Designing an antibody against a Bacteroidota thioredoxin domain-containing protein

The binder covers a patch of helix and loops on its target, a thioredoxin domain-containing protein from Bacteroidota. The helical part presents acidic and polar side chains, while the loops mix aromatic, aliphatic and polar ones. The binder is an antibody Fv, and numbering runs sequentially along each chain shown.

Target sequence: MEKYTMKNYSFIIIAFVFLTLIAEPANGQNFSQIRMTDLEKILSAKEDKLLVVNFWATWCPPCVKELPHFQKVAKEYNKEKVLFLLVSIDFPSQIDSHLRPFLKKNNVALDVALMMDTDQNEWIDKVDPSWQGNIPVTLMLNNVKKTRKFHSGDLDETELRNMINSLL

Starting design: VH: QVQLVESGGGLVKPGGSLRLSCAASGFTFSDTKMSWVRQAPGKGLEWVGRIKTKTNSYTTDYAAPVKGRFTFSRDDSKNTLYLQMSSLKTEDTALYYCTTDPPYGEDSPEDFEYWGQGTLVTVSS VL: DIQMTQSPSSLSASVGDRVTITCRASQSIGFLLNWYQQKPGKAPKFLIYAAMQLAGGVPSRFRGSGSGTDFTLTISSLQPEDFATYYCQQYRRKRYTFGQGTKVEIK

Computed backbone of the complex, before any changes:
Amino acid sequence: MEKYTMKNYSFIIIAFVFLTLIAEPANGQNFSQIRMTDLEKILSAKEDKLLVVNFWATWCPPCVKELPHFQKVAKEYNKEKVLFLLVSIDFPSQIDSHLRPFLKKNNVALDVALMMDTDQNEWIDKVDPSWQGNIPVTLMLNNVKKTRKFHSGDLDETELRNMINSLL
Amino acid sequence: QVQLVESGGGLVKPGGSLRLSCAASGFTFSDTKMSWVRQAPGKGLEWVGRIKTKTNSYTTDYAAPVKGRFTFSRDDSKNTLYLQMSSLKTEDTALYYCTTDPPYGEDSPEDFEYWGQGTLVTVSS
Amino acid sequence: DIQMTQSPSSLSASVGDRVTITCRASQSIGFLLNWYQQKPGKAPKFLIYAAMQLAGGVPSRFRGSGSGTDFTLTISSLQPEDFATYYCQQYRRKRYTFGQGTKVEIK
Repeated sequence: MEKYTMKNYSFIIIAFVFLTLIAEPANGQNFSQIRMTDLEKILSAKEDKLLVVNFWATWCPPCVKELPHFQKVAKEYNKEKVLFLLVSIDFPSQIDSHLRPFLKKNNVALDVALMMDTDQNEWIDKVDPSWQGNIPVTLMLNNVKKTRKFHSGDLDETELRNMINSLL
Repeated sequence: QVQLVESGGGLVKPGGSLRLSCAASGFTFSDTKMSWVRQAPGKGLEWVGRIKTKTNSYTTDYAAPVKGRFTFSRDDSKNTLYLQMSSLKTEDTALYYCTTDPPYGEDSPEDFEYWGQGTLVTVSS
Repeated sequence: DIQMTQSPSSLSASVGDRVTITCRASQSIGFLLNWYQQKPGKAPKFLIYAAMQLAGGVPSRFRGSGSGTDFTLTISSLQPEDFATYYCQQYRRKRYTFGQGTKVEIK
């Protein structure tokens, strides 16, 4: 029952090393494995960049529907100004059966992290107190400009673009 | 094999006290959050509360009807869960189950939620 | 506390029938819903977690669906061993709550 631990990770996600979590040309089959403490560090980063954090799962149809919109829209922004992170809540037991095949099939180029804390009711409120436990949800924030928006539900390209632009 | 065995049920008068025990075996009890669930005769299931592990500082959560009257504890060296009941009311009459309260979606979902067979508490004058 | 309301409270069905049970939450719980099966005189059996994920050993004729406030348990072809009472249970909040149960009886 306690087979997943943070000690199996070779590095911790920190905003200033955020991009090192992508497997450099490793075909989008790679992702970092994070706990809520790692996510808290990412969300508290003091860089003048808009962080766009999307919570999703491979078993979530509206999440899957919106994913191409995120990938397309992300290409329209300077990575020095806007950073995307896709946080999967797929179960750790589904890494090889669901998550890795999905990332490969869909050519996912955005940074992906898997949330290893499966007690969702222990950490969901820490991300945003208005989050009711549904997915997809998208958190956008810049701790330097002190901007923040939490969006519940899927986003199309126009909605996503408008929301990002409103927070730049 | 995982086994949970409740004991300590019986007849008690309103306002009385009773202590239930749950003996656990077949899994790593000290790493497992535990819950109590009750079922009044002929009625549905009602969650009573939970006690977490040492790494969670043994924190507890209680259902509203029992908060302040029931106290959970555990002895990890004896693989035993306890429920101390006080100020008992007739509406506390129920079959009391102990259960595991694991994180869902762990490495293997098989066999990660187990229930005892229950111990009957009857509160009647 | 979040109230869970099941419908119907009971139903009669024959072996082979498709059975649908609904569960409604008083506020959104996302996907954080369990289903349990309880036969007379037995402890409840864990059936479904995360609204739609089958617990180990649960036959594929069981299917959970829904999110937010409205959830469904479907048994695609009822078997003799499926005559039982079914409960939904939310775990979005620390104070878990069950639905009142749906009794599935032989017609």

All structures and outcomes here are computed, not measured, with each effect drawn from a comparison of predicted interfaces. Each candidate is made from, and compared with, the working design, meaning the best one so far.

1. What does heavy-chain p.Asp107Glu + light-chain p.Phe31Glu do? Heavy-chain Asp107 forms a salt bridge with target Lys3, and light-chain Phe31 nestles among target Trp59, Ile89, Gln120, Gly133 and Ile135. Computed binding goes down sharply. The antibody sits differently, with heavy-chain Glu107 only grazing target Thr118 and light-chain Glu31 grazing target Gln94. A carboxylate probably suits the ring's largely nonpolar site poorly, though the two changes cannot be judged separately.

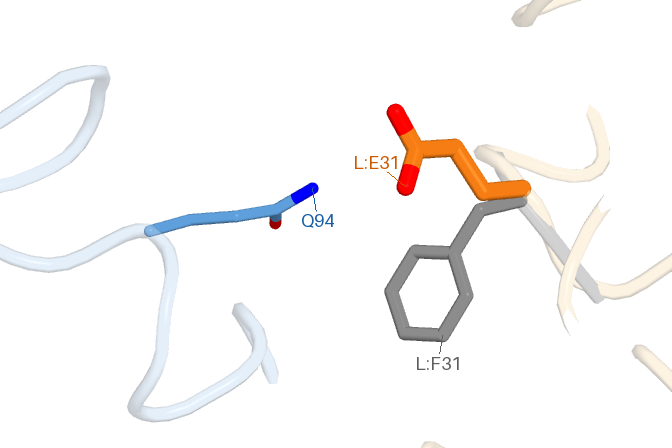
Light-chain p.Phe31Glu is shown with the old side chain in gray, the new one in orange and target Gln94 in blue. Here and below, any dashes link polar atoms that lie close in one sampled model; the text follows the consensus of the predictions, so the two can differ.

2. How does light-chain p.Arg92Lys fare? This CDR-L3 arginine forms a salt bridge with target Asp125, hydrogen-bonds to the backbone of target Trp131 and Gln132, and rests against that glutamine. The candidate ranks far lower, and no reliable binding pose emerges. Lysine keeps the charge, so the site likely depends on arginine's flat guanidinium group, which can donate hydrogen bonds to several partners at once.

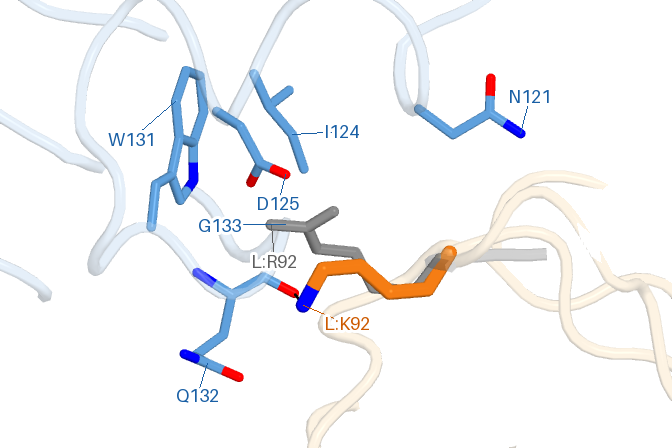
Light-chain p.Arg92Lys appears with target Asn121, Ile124, Asp125, Trp131, Gln132 and Gly133.

3. What follows from heavy-chain p.Asp31Gln? The aspartate, in CDR-H1, has no consistent partner on the target. Computed binding stays about level, and the change is not kept. Glutamine finds no partner either, which may explain the indifference. Elsewhere, light-chain Phe31 gains contact with target Asn134, while light-chain Gln53 stops resting on target Phe91.

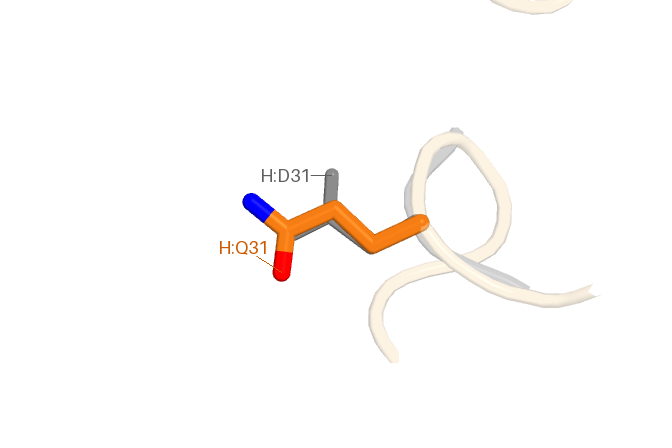
Heavy-chain p.Asp31Gln is shown with no target residue near enough to draw.

4. What happens with light-chain p.Gly30Thr? The backbone of this CDR-L1 glycine hydrogen-bonds to the backbone of target Gln132. The change is predicted to weaken binding greatly, and the antibody's placement becomes uncertain. A branched side chain may crowd the close approach of the two backbones, or disfavor a loop shape that glycine allows.

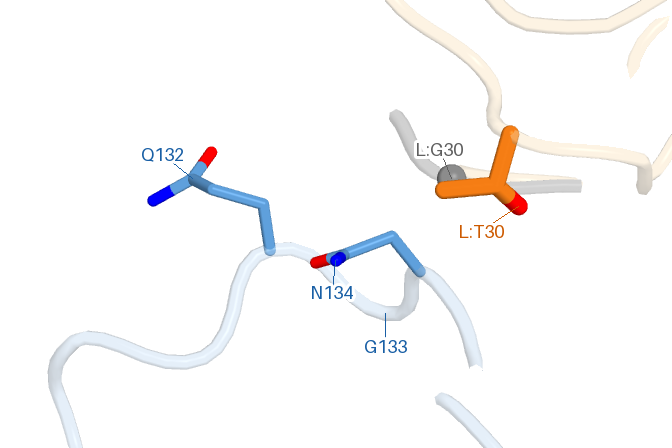
Light-chain p.Gly30Thr is drawn beside target Gln132, Gly133 and Asn134.

5. Where does heavy-chain p.Asp31Asn + heavy-chain p.Gly105Phe rank? The aspartate makes no lasting contact, and the glycine, in CDR-H3, just brushes target Thr118. The candidate ranks about even with the working design, which stays in place. The asparagine remains unengaged, and even the large new ring only brushes target Thr118. Light-chain Phe31 trades target Gln120 for Asn134, light-chain Ala50 trades target Phe91 for Trp59, and heavy-chain Pro103 loses its packing against target Asp119. These shifts appear to roughly cancel.

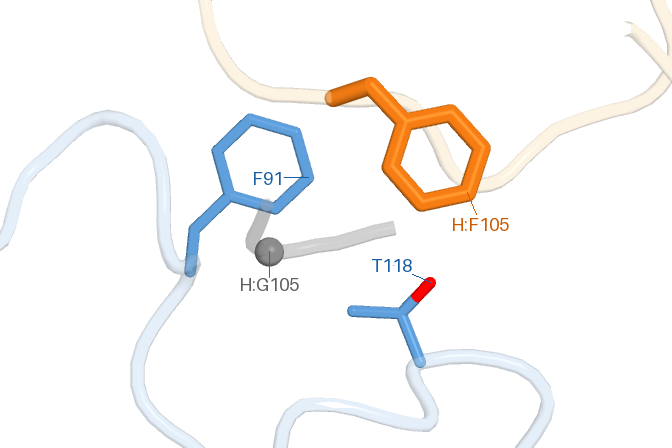
Heavy-chain p.Gly105Phe is shown with target Phe91 and Thr118.

6. What is the effect of light-chain p.Phe31Leu? The CDR-L1 phenylalanine lies against target Trp59, Ile89, Gln120, Gly133 and Ile135. This candidate is expected to be a weaker binder. The pose changes, and leucine meets target Phe91 instead. Since leucine is also nonpolar, the original site seems to need the size and flat face of a ring as well as hydrophobicity.

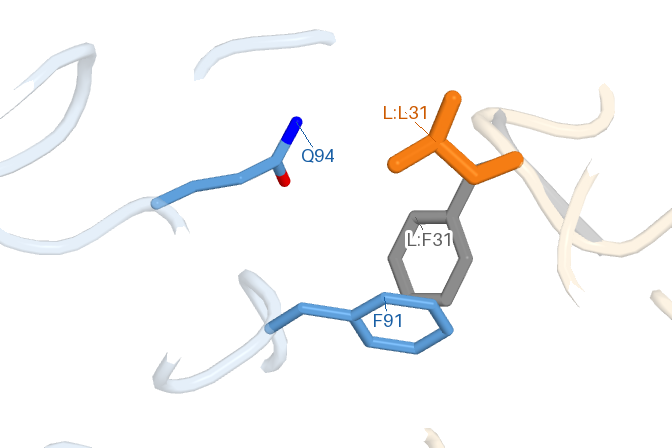
Light-chain p.Phe31Leu appears with target Phe91 and Gln94.

7. How does the interface respond to light-chain p.Gly30Asn? Glycine pairs with target Gln132 through a hydrogen bond between their backbones. The predicted effect is strongly negative, with no dependable pose from which to read contacts. Asparagine can often adopt backbone angles typical of glycine, so this result suggests that lack of room may matter here.

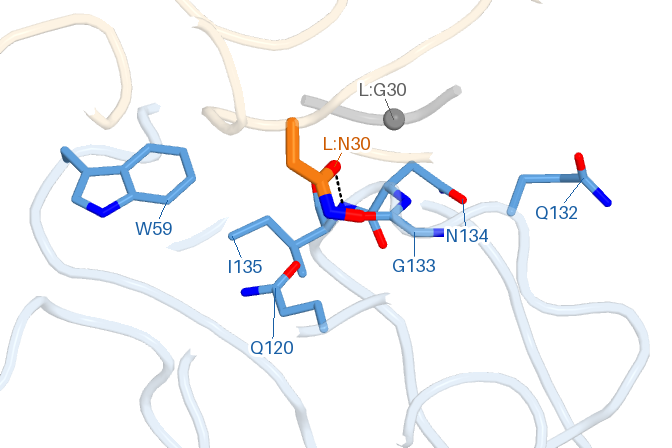
Light-chain p.Gly30Asn is drawn among target Trp59, Gln120, Gln132, Gly133, Asn134 and Ile135.

8. What comes of heavy-chain p.Pro102Asp + light-chain p.Arg92Thr? The CDR-H3 proline skims target Asp119, while the arginine links target Asp125 with the backbone of Trp131 and Gln132. Computed binding goes down steeply, and the complex has no well-defined arrangement. Threonine is too short to reproduce the arginine's links, and the new aspartate could repel target Asp119. Either change, or both, may be responsible.

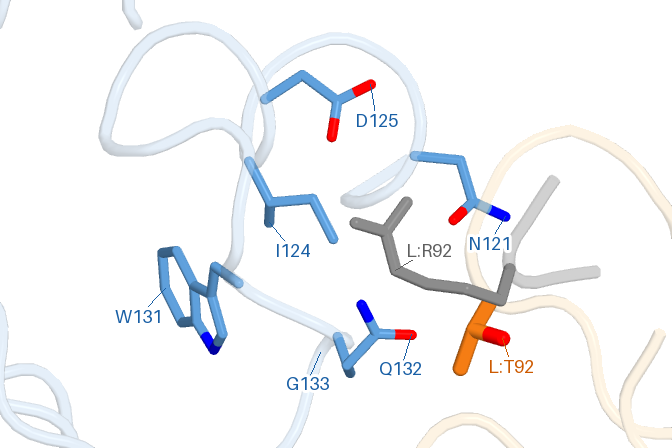
Light-chain p.Arg92Thr is shown with target Asn121, Ile124, Asp125, Trp131, Gln132 and Gly133.

9. What does light-chain p.Gly30Ala bring? It adds a methyl group where glycine hydrogen-bonds to the backbone of target Gln132. The candidate ranks far lower and cannot be placed reliably on the target. Alanine, threonine and asparagine all behave alike, suggesting that any side chain conflicts with the tight spacing or the loop's shape.

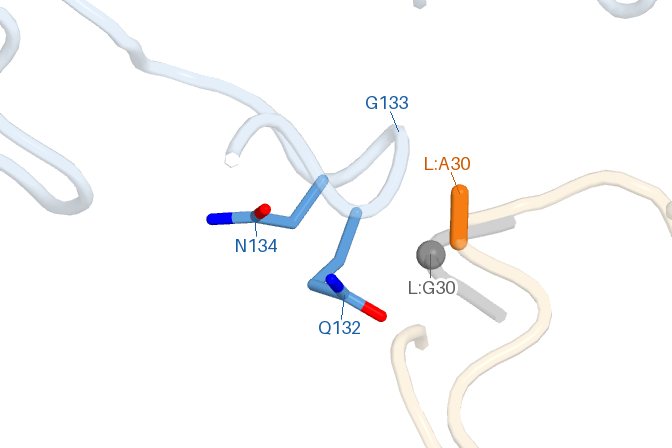
Light-chain p.Gly30Ala appears beside target Gln132, Gly133 and Asn134.

10. How does light-chain p.Gln53His compare? The CDR-L2 glutamine leans on target Phe91 and hydrogen-bonds to target Gln94. Computed binding goes up sharply, and this candidate becomes the working design. Histidine gives up that hydrogen bond but lies against both target Trp59 and Phe91, and its ring probably fits these aromatic neighbors better than a flexible amide does. Light-chain Leu32 and Tyr91 also gain packing against target Asn121.

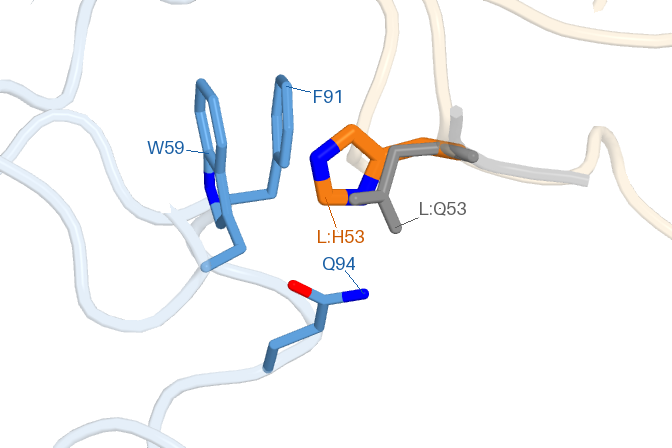
Light-chain p.Gln53His is drawn with target Trp59, Phe91 and Gln94.

11. What does light-chain p.Arg92Lys do in this new background? The arginine still bonds to target Asp125 and the backbone of Trp131 and Gln132, and it lies against target Ile124 and Gln132. The candidate is expected to be a much weaker binder, again without a trustworthy pose. Charge alone appears insufficient here, even with light-chain His53 present.

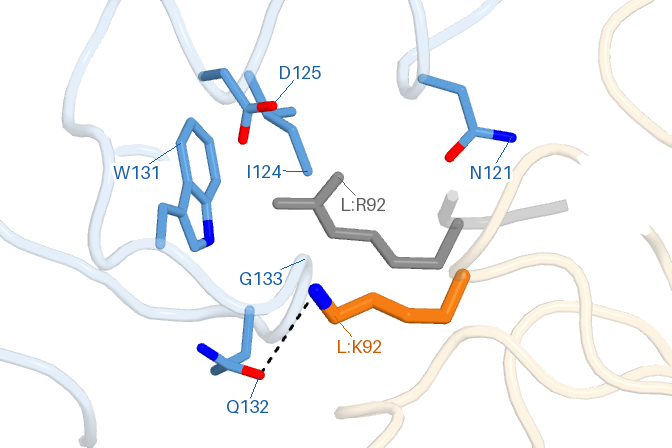
Target Asn121, Ile124, Asp125, Trp131, Gln132 and Gly133 are drawn around light-chain p.Arg92Lys.

12. What happens with heavy-chain p.Glu110Ile? This CDR-H3 glutamate has no persistent contact with the target. The predicted effect is negative. Isoleucine has no such contact either, so the contacts do not explain the result, although an indirect effect on the loop is possible.

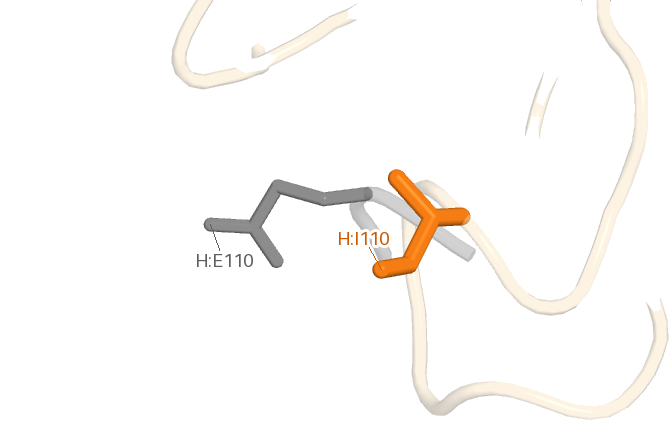
Heavy-chain p.Glu110Ile appears with no target residue close enough to show.

13. How does heavy-chain p.Lys33Tyr fare? In the working design, this CDR-H1 lysine forms salt bridges with target Asp119 and Glu122. The change is predicted to weaken binding. Tyrosine makes only glancing contact with target Asp119, and losing a positive charge beside these acids is the likely cause. Light-chain Phe31 also loses a backbone hydrogen bond with target Gly133, and light-chain Tyr91 loses its packing against target Asn121.

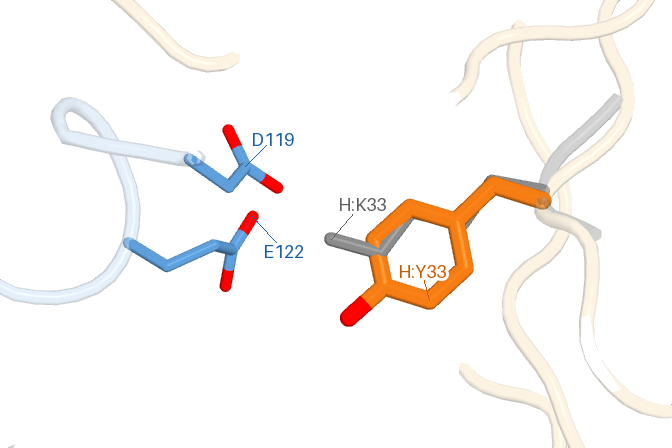
Heavy-chain p.Lys33Tyr is shown beside target Asp119 and Glu122.

14. Where does light-chain p.Gly30Lys + light-chain p.Ala50Ser rank? The glycine now lightly touches target Gln132, Gly133 and Asn134, while the CDR-L2 alanine sits against target Phe91. The candidate ranks far lower, and its pose is too uncertain to interpret. Lysine is the likelier cause, given the other replacements of this glycine, but the serine is never tested alone.

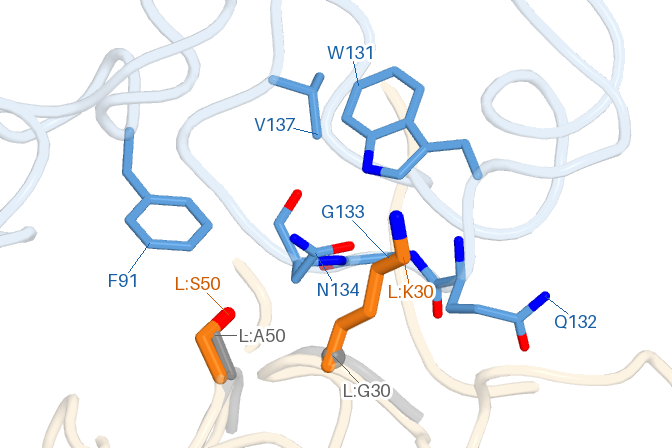
Light-chain p.Gly30Lys + light-chain p.Ala50Ser is drawn with target Phe91, Trp131, Gln132, Gly133, Asn134 and Val137.

15. What follows from heavy-chain p.Glu106Arg + light-chain p.Met52Thr? The CDR-H3 glutamate grazes target Met116 and Thr118, and the CDR-L2 methionine rests on target Trp59. Computed binding goes up, and both changes enter the working design. Neither new residue contacts the target consistently, and light-chain Ala50 loses its packing against target Phe91, so the contacts do not account for the gain. A more positive loop might suit the acidic patch, but neither change can be credited individually.

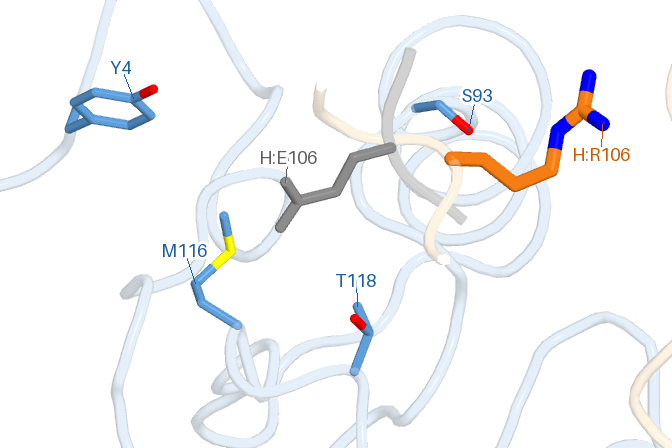
Heavy-chain p.Glu106Arg appears with target Tyr4, Ser93, Met116 and Thr118.

The best design overall carries heavy-chain p.Glu106Arg + light-chain p.Met52Thr + light-chain p.Gln53His. It ranks far higher than the starting design, and its interface is predicted with confidence.

Final design: VH: QVQLVESGGGLVKPGGSLRLSCAASGFTFSDTKMSWVRQAPGKGLEWVGRIKTKTNSYTTDYAAPVKGRFTFSRDDSKNTLYLQMSSLKTEDTALYYCTTDPPYGRDSPEDFEYWGQGTLVTVSS VL: DIQMTQSPSSLSASVGDRVTITCRASQSIGFLLNWYQQKPGKAPKFLIYAATHLAGGVPSRFRGSGSGTDFTLTISSLQPEDFATYYCQQYRRKRYTFGQGTKVEIK

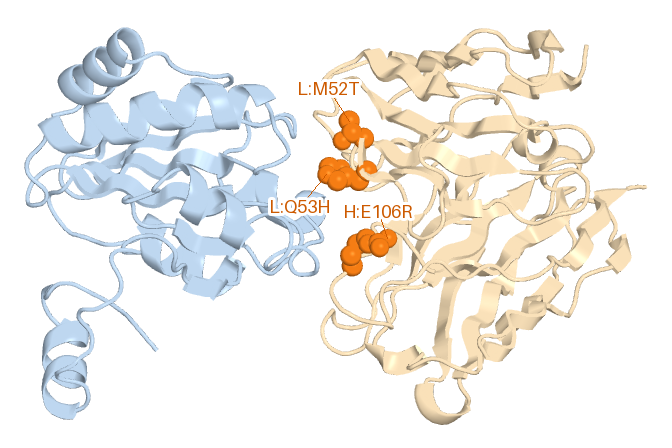
The whole final complex shows the target in pale blue, the binder in pale orange and the side chains that differ from the start as orange spheres.

Against the target's nonpolar loop residues, the predictions favor rings: light-chain Phe31 at target Trp59, Ile89 and Ile135, and light-chain His53 at target Trp59 and Phe91. Beside target Gln132, they favor keeping light-chain Gly30 free of any side chain.

At the acidic helix, they favor positive charge. Light-chain position 92 calls for arginine, which joins target Asp125 to the nearby loop backbone, and heavy-chain position 33 prefers lysine to tyrosine opposite target Glu122. The modelled interface also has salt bridges from heavy-chain Lys52 to target Glu122 and from light-chain Arg93 to target Asp125, while light-chain Leu32, Tyr91 and Tyr96 engage target Asn121. No candidate tests these supporting positions.

The predictions argue against enlarging light-chain Gly30, removing the ring of light-chain Phe31, treating lysine as a substitute for light-chain Arg92, or putting isoleucine at heavy-chain position 110. They favor heavy-chain Arg106 and light-chain Thr52 as a pair, and are indifferent to the changes tried at heavy-chain positions 31 and 105.